Fitting a nanobody to a helical face of a DUF3572 protein

How can a binder cover greasy helix surfaces while also accommodating the charged side chains among them? That is the problem posed by this site on a DUF3572 domain-containing protein from Methylocapsa, where Ile26, Leu29, Leu39 and Phe62 share a face with Glu19, Glu22, Arg54 and Glu58. Every structure and outcome here is computed by prediction, not measured.

The target, possibly one domain of the full protein: MENGSSPISRSKSSPLTKEAAESIAIDVLTFIGAERVRLERFMTLSGLTPEGLRAAAEESGFLAAVLDHLAADEPMLLAFAANGGHDPSIVARARERLAPTTDDR

The starting nanobody: QVQLVESGGGLVQPGGSLRLSCAASGFTLSDAMVNWYRQVPGQGLEWVTSINWVGKTLYADSVKGRFTVSRDNPKSTVSLQMNSLKPEDTGVYYCMALVFEDFLTIHWGQGTQVTVSS

The two are predicted to dock like this:
């Protein structure tokens, strides 16, 4: 089982609304797309071709996947938070609010 | 060459309405997610609303129920209808297009001023 570590983060802020979480995800996507190196890293690590990126962006789970990408790259996460004036925990809070995309519904 | 040009800003009294427009040229707007941001005096850039290429919309809590974003693909425009305006809505409104083609690209407009004051 690859989930042996606990992703417990400290609660330091009010809970996010769904709309606020989506706002954060859009801001993260914007941050990634603003620099070619960040975008290329995102596509490489996600296994996306340019054609695949467009198709992925049509899927309902895309914003959650964008947040997951940033959360897995702590240096970029910290850069995003500093750039936007956010506590770095905002990304994990946004991801939790958007719920898992593996729902059987 | 990609251009985004906002228009429709102005001075309006509290409770009034205003309609902003974001006109695109140099790319197919229907392939883009379009976002509205605002720069409020003394604060950073604040996300307001988004509309994707199939018309799905997202709104910040502060504007939900008062603002409506829509797209007009024949005119290559996205519009932001702002009703029940409050002084806190004052700011410079920017549209931004996230274009999903071969690569994700980002284009920003130059902004339009909205002032809500009596």
């Amino acid at each position: 089982m690859e989930n042996g570590s606990s992703p417990i983060s400290r609660s330091k802020s009010s809970p996010l609304t769904k709309e606020a979480a989506e706002s954060i995800a859009i801001d993260v996507l914007t941050f990634i797309g603003a620099e070619r190196v960040r975008l290329e890293r995102f596509m490489t690590l996600s296994g996306l071709t340019p054609e695949g990126l467009r198709a992925a962006a049509e899927e309902s789970g895309f914003l959650a996947a964008v947040l997951d990408h940033l959360a897995a790259d702590e240096p970029m996460l910290l850069a995003f938070a500093a750039n936007g004036g956010h506590d770095p925990s905002i990304v994990a809070r946004a991801r939790e609010r958007l719920a898992p995309t593996t729902d059987d519904r | 060459q990609v251009q985004l040009v906002e228009s429709g800003g102005g001075l309006v009294q509290p409770g009034g309405s205003l309609r902003l427009s974001c006109a695109a040229s140099g790319f197919t707007l229907s392939d883009a997610m379009v976002n509205w941001y605002r720069q409020v005096p003394g604060q950073g850039l604040e996300w307001v609303t988004s509309i994707n290429w199939v018309g799905k919309t997202l709104y910040a809590d502060s504007v939900k129920g008062r603002f409506t974003v829509s797209r007009d693909n024949p005119k290559s425009t996205v519009s932001l209808q702002m009703n029940s305006l409050k002084p806190e809505d004052t700011g410079v409104y920017y549209c931004m297009a996230l274009v999903f083609e071969d690569f994700l690209t980002i284009h920003w407009g130059q902004g339009t001023q909205v002032t809500v004051s009596s």

Numbering is sequential along each chain, with no antibody scheme applied. Substitutions are always in the binder.

Problem: Does N52L, in CDR2, weaken or strengthen the predicted association with the target?

Solution: It strengthens it. Binder Asn52 has no steady contact, whereas leucine packs against target Ala57, and binder Gly55 and Lys56 gain backbone hydrogen bonds to target Glu58. Some packing is lost elsewhere, but a nonpolar side chain plausibly settles this loop against the helix. N52L is carried forward.

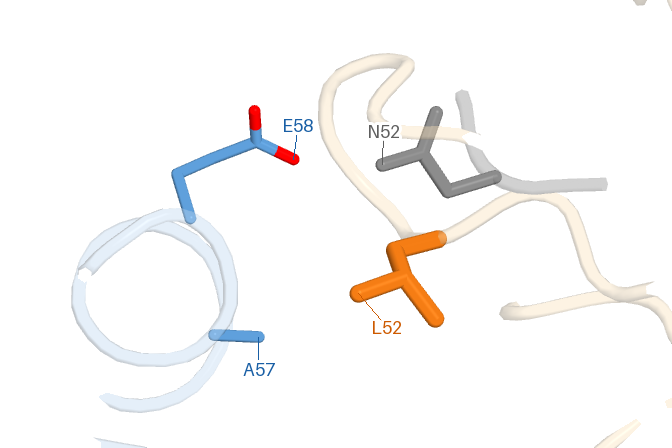
N52L near target Ala57 and Glu58, with the old side chain gray, the new one orange and target residues blue. The close-ups each come from a single predicted structure, whose polar contacts are dashed; some don't hold up in repeat predictions, and the text doesn't count them.

Problem: If the best design so far acquires E101G, in CDR3, which way does predicted binding move?

Solution: Downward. Binder Glu101 only grazes target Pro50, and glycine makes no steady contact. So small a loss explains little, although glycine may loosen the loop. Glu101 stays.

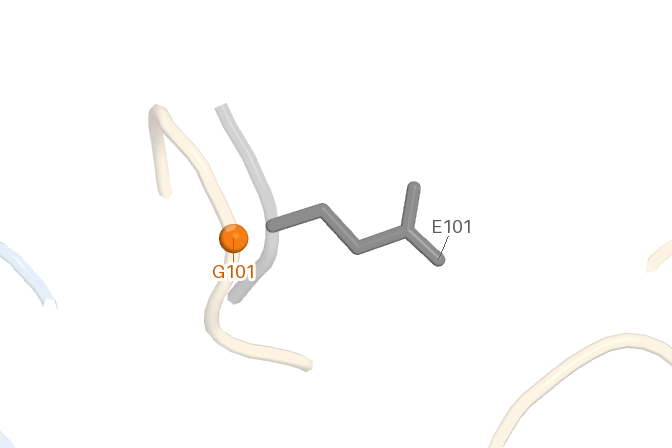
E101G, with no target residue close enough to be drawn.

Problem: After M33F/V54L/K56R, is the binder expected to attach better than before?

Solution: No, less well. In CDR1, Phe33 adds target Leu29 to the Ile26 contact that methionine makes. In CDR2, Leu54 reaches target Arg54, and Arg56 hydrogen-bonds to the backbone of target Ala57 and Glu59. These apparent gains do not explain the decline, and the set is dropped.

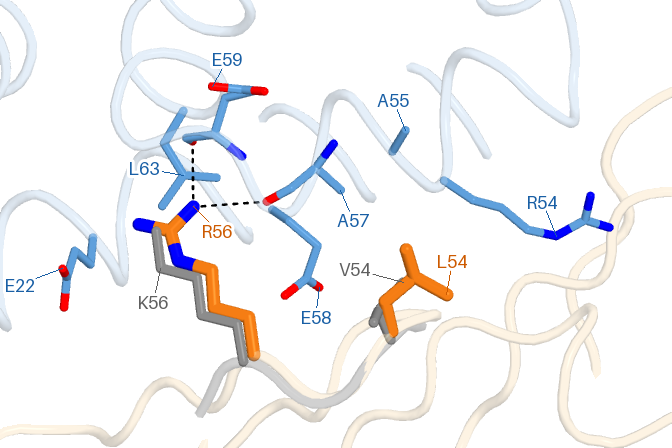
K56R and V54L near target Arg54, Ala57, Glu58 and Glu59.

Problem: Does M33F alone weaken or strengthen the modelled grip?

Solution: It weakens it greatly. Binder Met33 packs on target Ile26, but with phenylalanine the complex cannot be placed with confidence. The rigid ring may fit poorly among its present neighbours, though no reliable contacts exist to show it. Met33 stays.

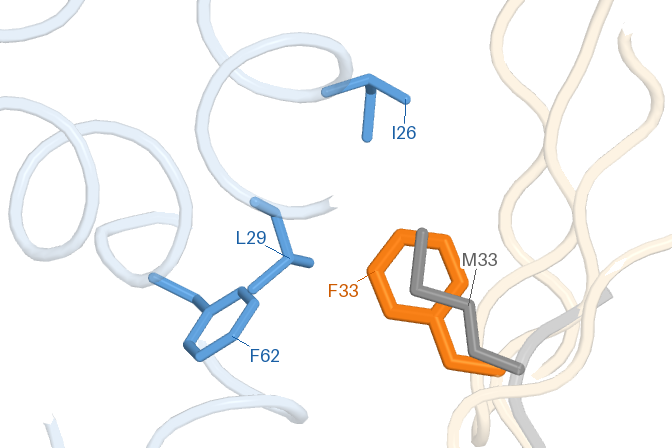
M33F near target Ile26, Leu29 and Phe62.

Problem: Does V54L/K56R weaken or strengthen the predicted association?

Solution: It strengthens it. Binder Leu54 extends valine's packing on target Glu58 to Arg54. Arg56 keeps lysine's contacts with target Glu58 and adds hydrogen bonds to the Ala57 and Glu59 backbone. Longer reach and extra hydrogen-bond donors may both help. The pair is kept, and its success points to M33F as the liability in the earlier triple.

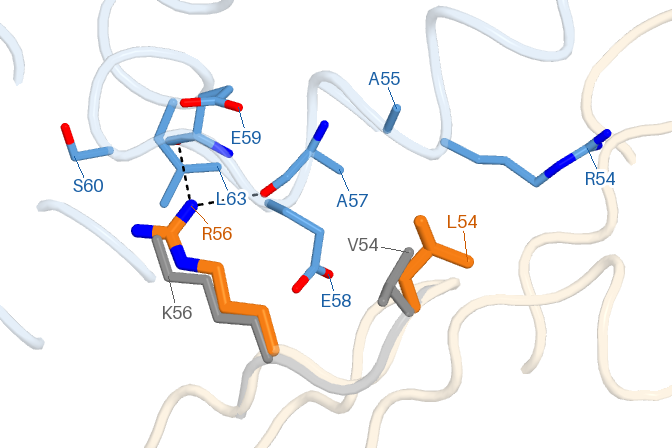
K56R and V54L beside target Arg54, Ala57, Glu58 and Glu59.

Problem: If the best design so far acquires L58S, in CDR2, where does predicted binding go?

Solution: Sharply downward. Binder Leu58 packs on target Ile26 and Leu63, while serine merely brushes Glu22. A small polar group probably leaves that greasy patch uncovered. Leu58 stays.

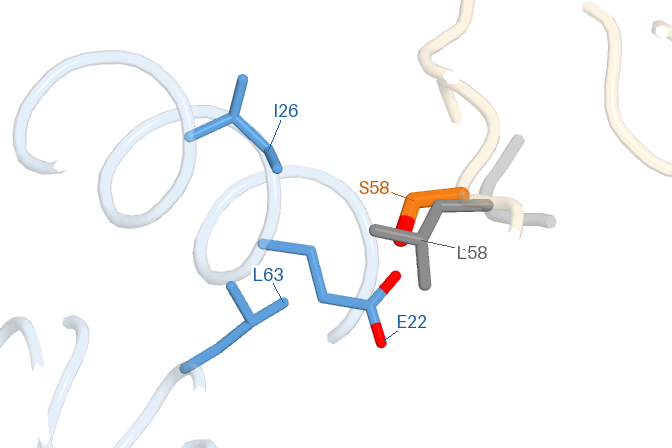
L58S near target Glu22, Ile26 and Leu63.

Problem: After W53L, in CDR2, is the binder expected to attach better?

Solution: Yes, better. Tryptophan lies on target Leu53, Arg54 and Ala57, whereas leucine lies on Ala57 and Glu58, and the pose shifts. Binder Leu52 leaves target Ala57, but Met33 reaches target Phe62, and Arg56 trades backbone hydrogen bonds for a salt bridge with target Glu22. The smaller side chain seems to allow better seating. W53L is carried forward.

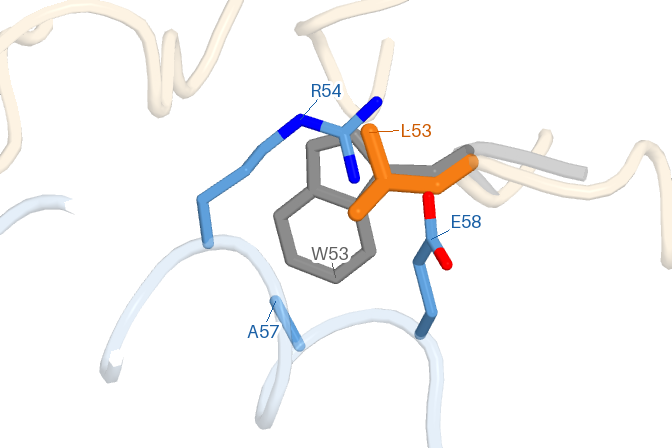
W53L near target Arg54, Ala57 and Glu58, with the old binder laid onto the new pose.

Problem: Does S30N/R56H/L104W weaken or strengthen the modelled grip?

Solution: It weakens it. In CDR3, Trp104 spreads beyond leucine's partners, target Leu29 and Leu39, to Ile32, Gly33, Phe42 and Leu53. However, Asn30 in CDR1 loses serine's backbone hydrogen bond to target Arg54, and His56 loses the bridge to target Glu22. The polar losses may outweigh the added packing, but no substitution is tested separately. None is kept.

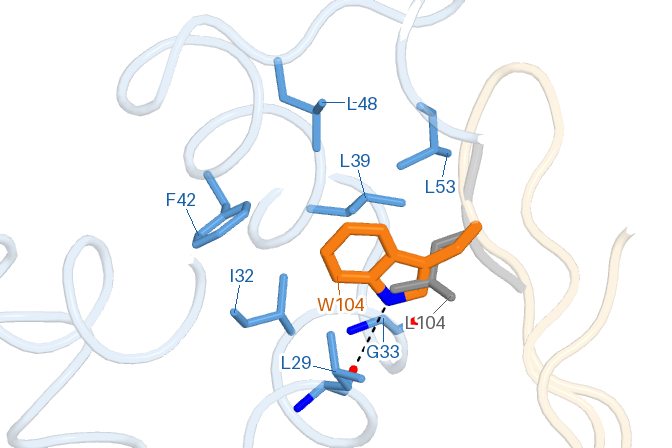
L104W among target Leu29, Ile32, Gly33, Leu39, Phe42 and Leu53.

Problem: Does S30L/M96F/L104P weaken or strengthen the predicted association?

Solution: It weakens it severely. The pose shifts, binder position 30 loses target Arg54, and Phe96 in CDR3 gives up methionine's packing on target Thr30. Pro104 retains target Leu39 but not Leu29, and proline may also distort the loop. Blame cannot be apportioned, and the set is dropped.

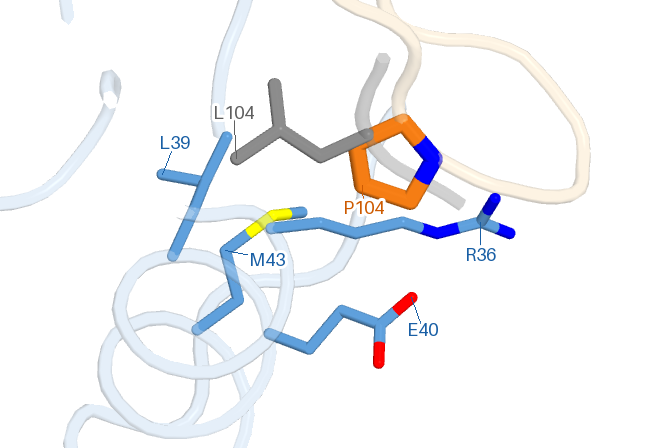
L104P near target Arg36, Leu39 and Met43, with the old binder laid onto the new pose.

Problem: If the best design so far acquires R56K, which way does predicted binding move?

Solution: Probably nowhere. Lysine preserves the salt bridge with target Glu22, though it sits near the like charge of target Lys18. In this pose, either long positive side chain seems to serve. Arg56 stays.

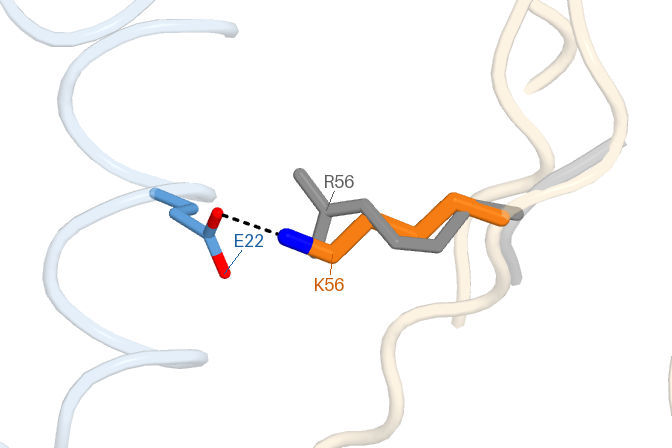
R56K beside target Glu22.

Problem: After I106F, in CDR3, is the binder expected to attach better?

Solution: No, far less well. Isoleucine rests on target Thr30, Gly33 and Ala34. Phenylalanine misses Ala34, and binder Phe103 loses target Pro50. Such small target residues bring the helix backbone close, probably leaving little room for a ring. Ile106 stays.

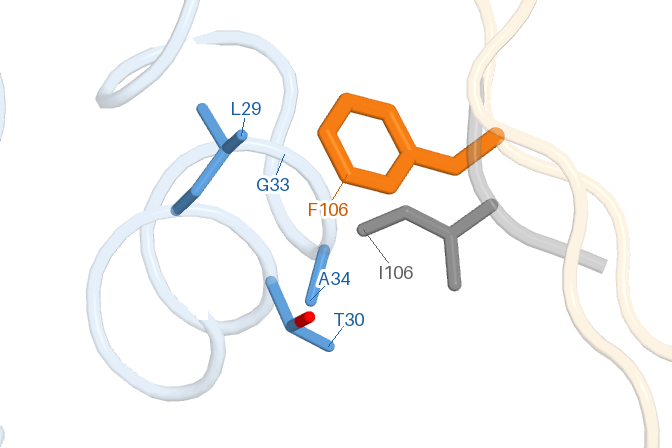
I106F against target Thr30, Gly33 and Ala34.

Problem: Does F103K, in CDR3, weaken or strengthen the modelled grip?

Solution: It weakens it greatly. Binder Phe103 packs on target Met43 and Pro50, while lysine only skims Pro50. A charged tip is probably a poor replacement for a ring on this nonpolar patch. Phe103 stays.

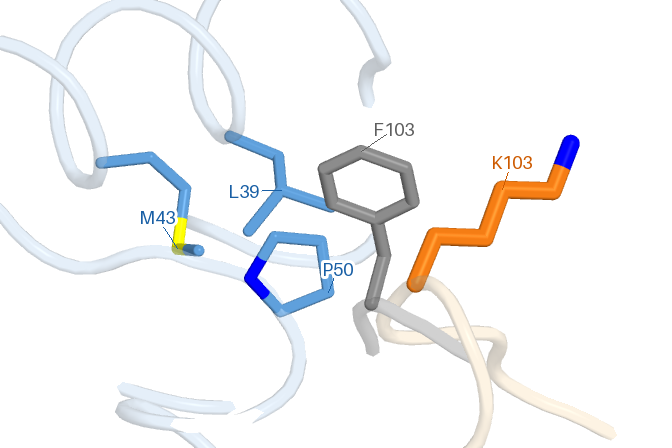
F103K near target Leu39, Met43 and Pro50.

Problem: Does L58F/F103Y weaken or strengthen the predicted association?

Solution: It weakens it. Binder position 58 keeps target Glu22 but exchanges Glu19 for Leu63, and Tyr103 holds target Pro50 but loses Met43. Either the extra bulk at 58 or the hydroxyl at 103 could be responsible. Neither is kept.

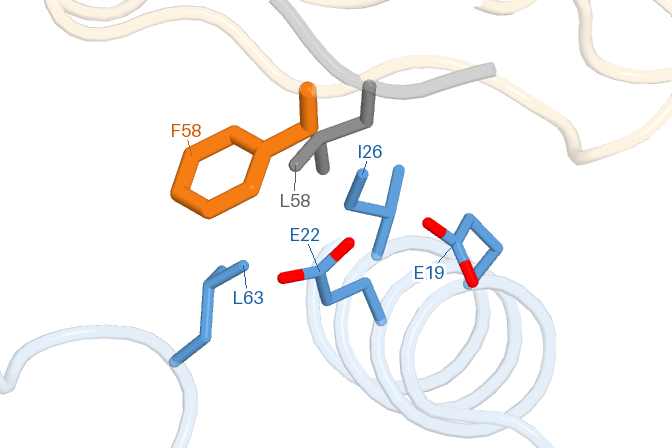
L58F near target Glu19, Glu22, Ile26 and Leu63.

Problem: If the best design so far acquires D31S/L53S/T57S, where does predicted binding go?

Solution: Steeply downward, with no trustworthy pose. The serines replace binder Asp31, which forms a salt bridge with target Arg54, Leu53, which packs on target Ala57 and Glu58, and Thr57, which just touches target Glu19. Removing charge pairing and packing together plausibly unseats the loops. The set is dropped.

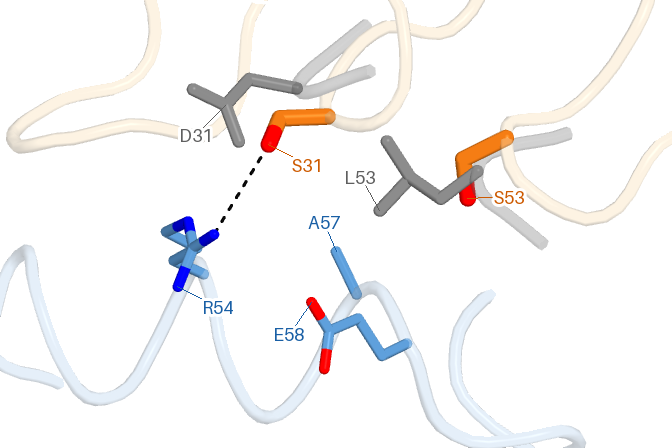
L53S and D31S near target Arg54, Ala57 and Glu58.

Problem: After T28I/M33F/I106V, is the binder expected to attach better?

Solution: Yes, better. Binder position 28, in CDR1, has no steady contact before or after. Phe33 adds target Leu29 and Ala57 to methionine's contact with Phe62. Val106 keeps target Thr30 and Gly33 while releasing Ala34. The reseating that followed W53L may have made room for the ring that failed earlier, though no single substitution can be credited. All are carried forward.

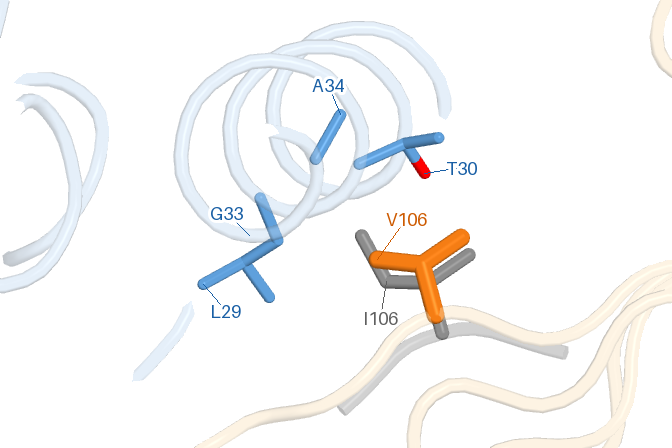
I106V beside target Thr30, Gly33 and Ala34.

Problem: Does L53W weaken or strengthen the modelled grip?

Solution: It weakens it greatly. Tryptophan keeps leucine's contacts with target Arg54 and Ala57 but loses Glu58, and the pose shifts. Binder Phe33 leaves target Ala57 and Phe62, and framework Tyr37 loses its hydrogen bond to target Asp27. This supports the idea that large rings at 33 and 53 are hard to accommodate together. Leu53 stays.

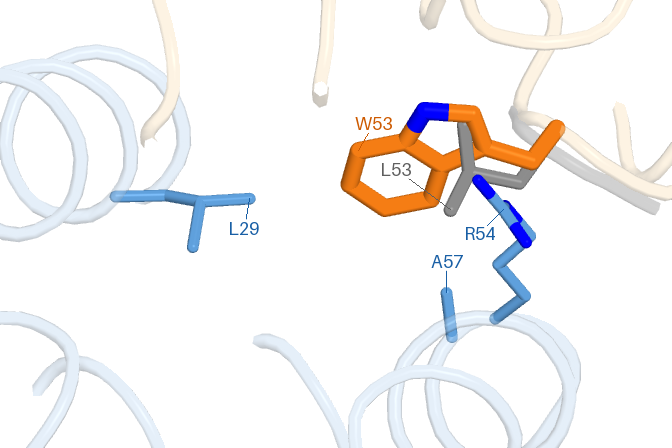
L53W near target Leu29, Arg54 and Ala57, with the old binder laid onto the new pose.

The best design overall carries T28I/M33F/N52L/W53L/V54L/K56R/I106V. It is predicted to bind far better than the start, with a confidently modelled interface.

Its sequence: QVQLVESGGGLVQPGGSLRLSCAASGFILSDAFVNWYRQVPGQGLEWVTSILLLGRTLYADSVKGRFTVSRDNPKSTVSLQMNSLKPEDTGVYYCMALVFEDFLTVHWGQGTQVTVSS

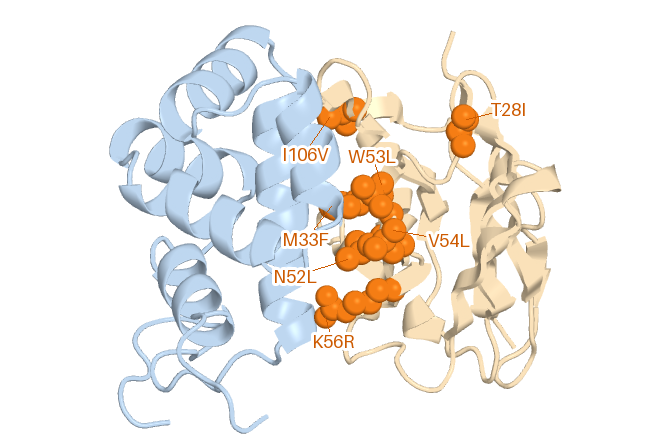
The final complex, with the target pale blue, the binder pale orange and side chains that differ from the start as orange spheres.

For this target, the predictions favor nonpolar side chains of well-matched size. In CDR2, that means leucine at 53 against target Ala57 and Glu58, and at 58 beside target Glu19 and Glu22. Leucines at 52 and 54 also accompany gains, although Leu52 ends without a steady contact. In CDR3, they favor Phe103 on target Met43 and Pro50, and a compact branched residue at 106 over target Thr30 and Gly33. Binder Leu98, Phe100 and Leu104 complete the cover of target Leu29, Leu39 and Phe62, joined by Phe33, which is favored only in a design with leucine at 53.

Around this core, the favored design pairs a positive residue at 56 with target Glu22, Asp31 with target Arg54, Lys64 with target Glu19 and Tyr37 with target Asp27, though most of these pairings are not tested alone. The predictions argue against tryptophan at 53, phenylalanine at 106, serine at 58, lysine at 103 and glycine at 101, and against assuming that more contacts mean a better fit.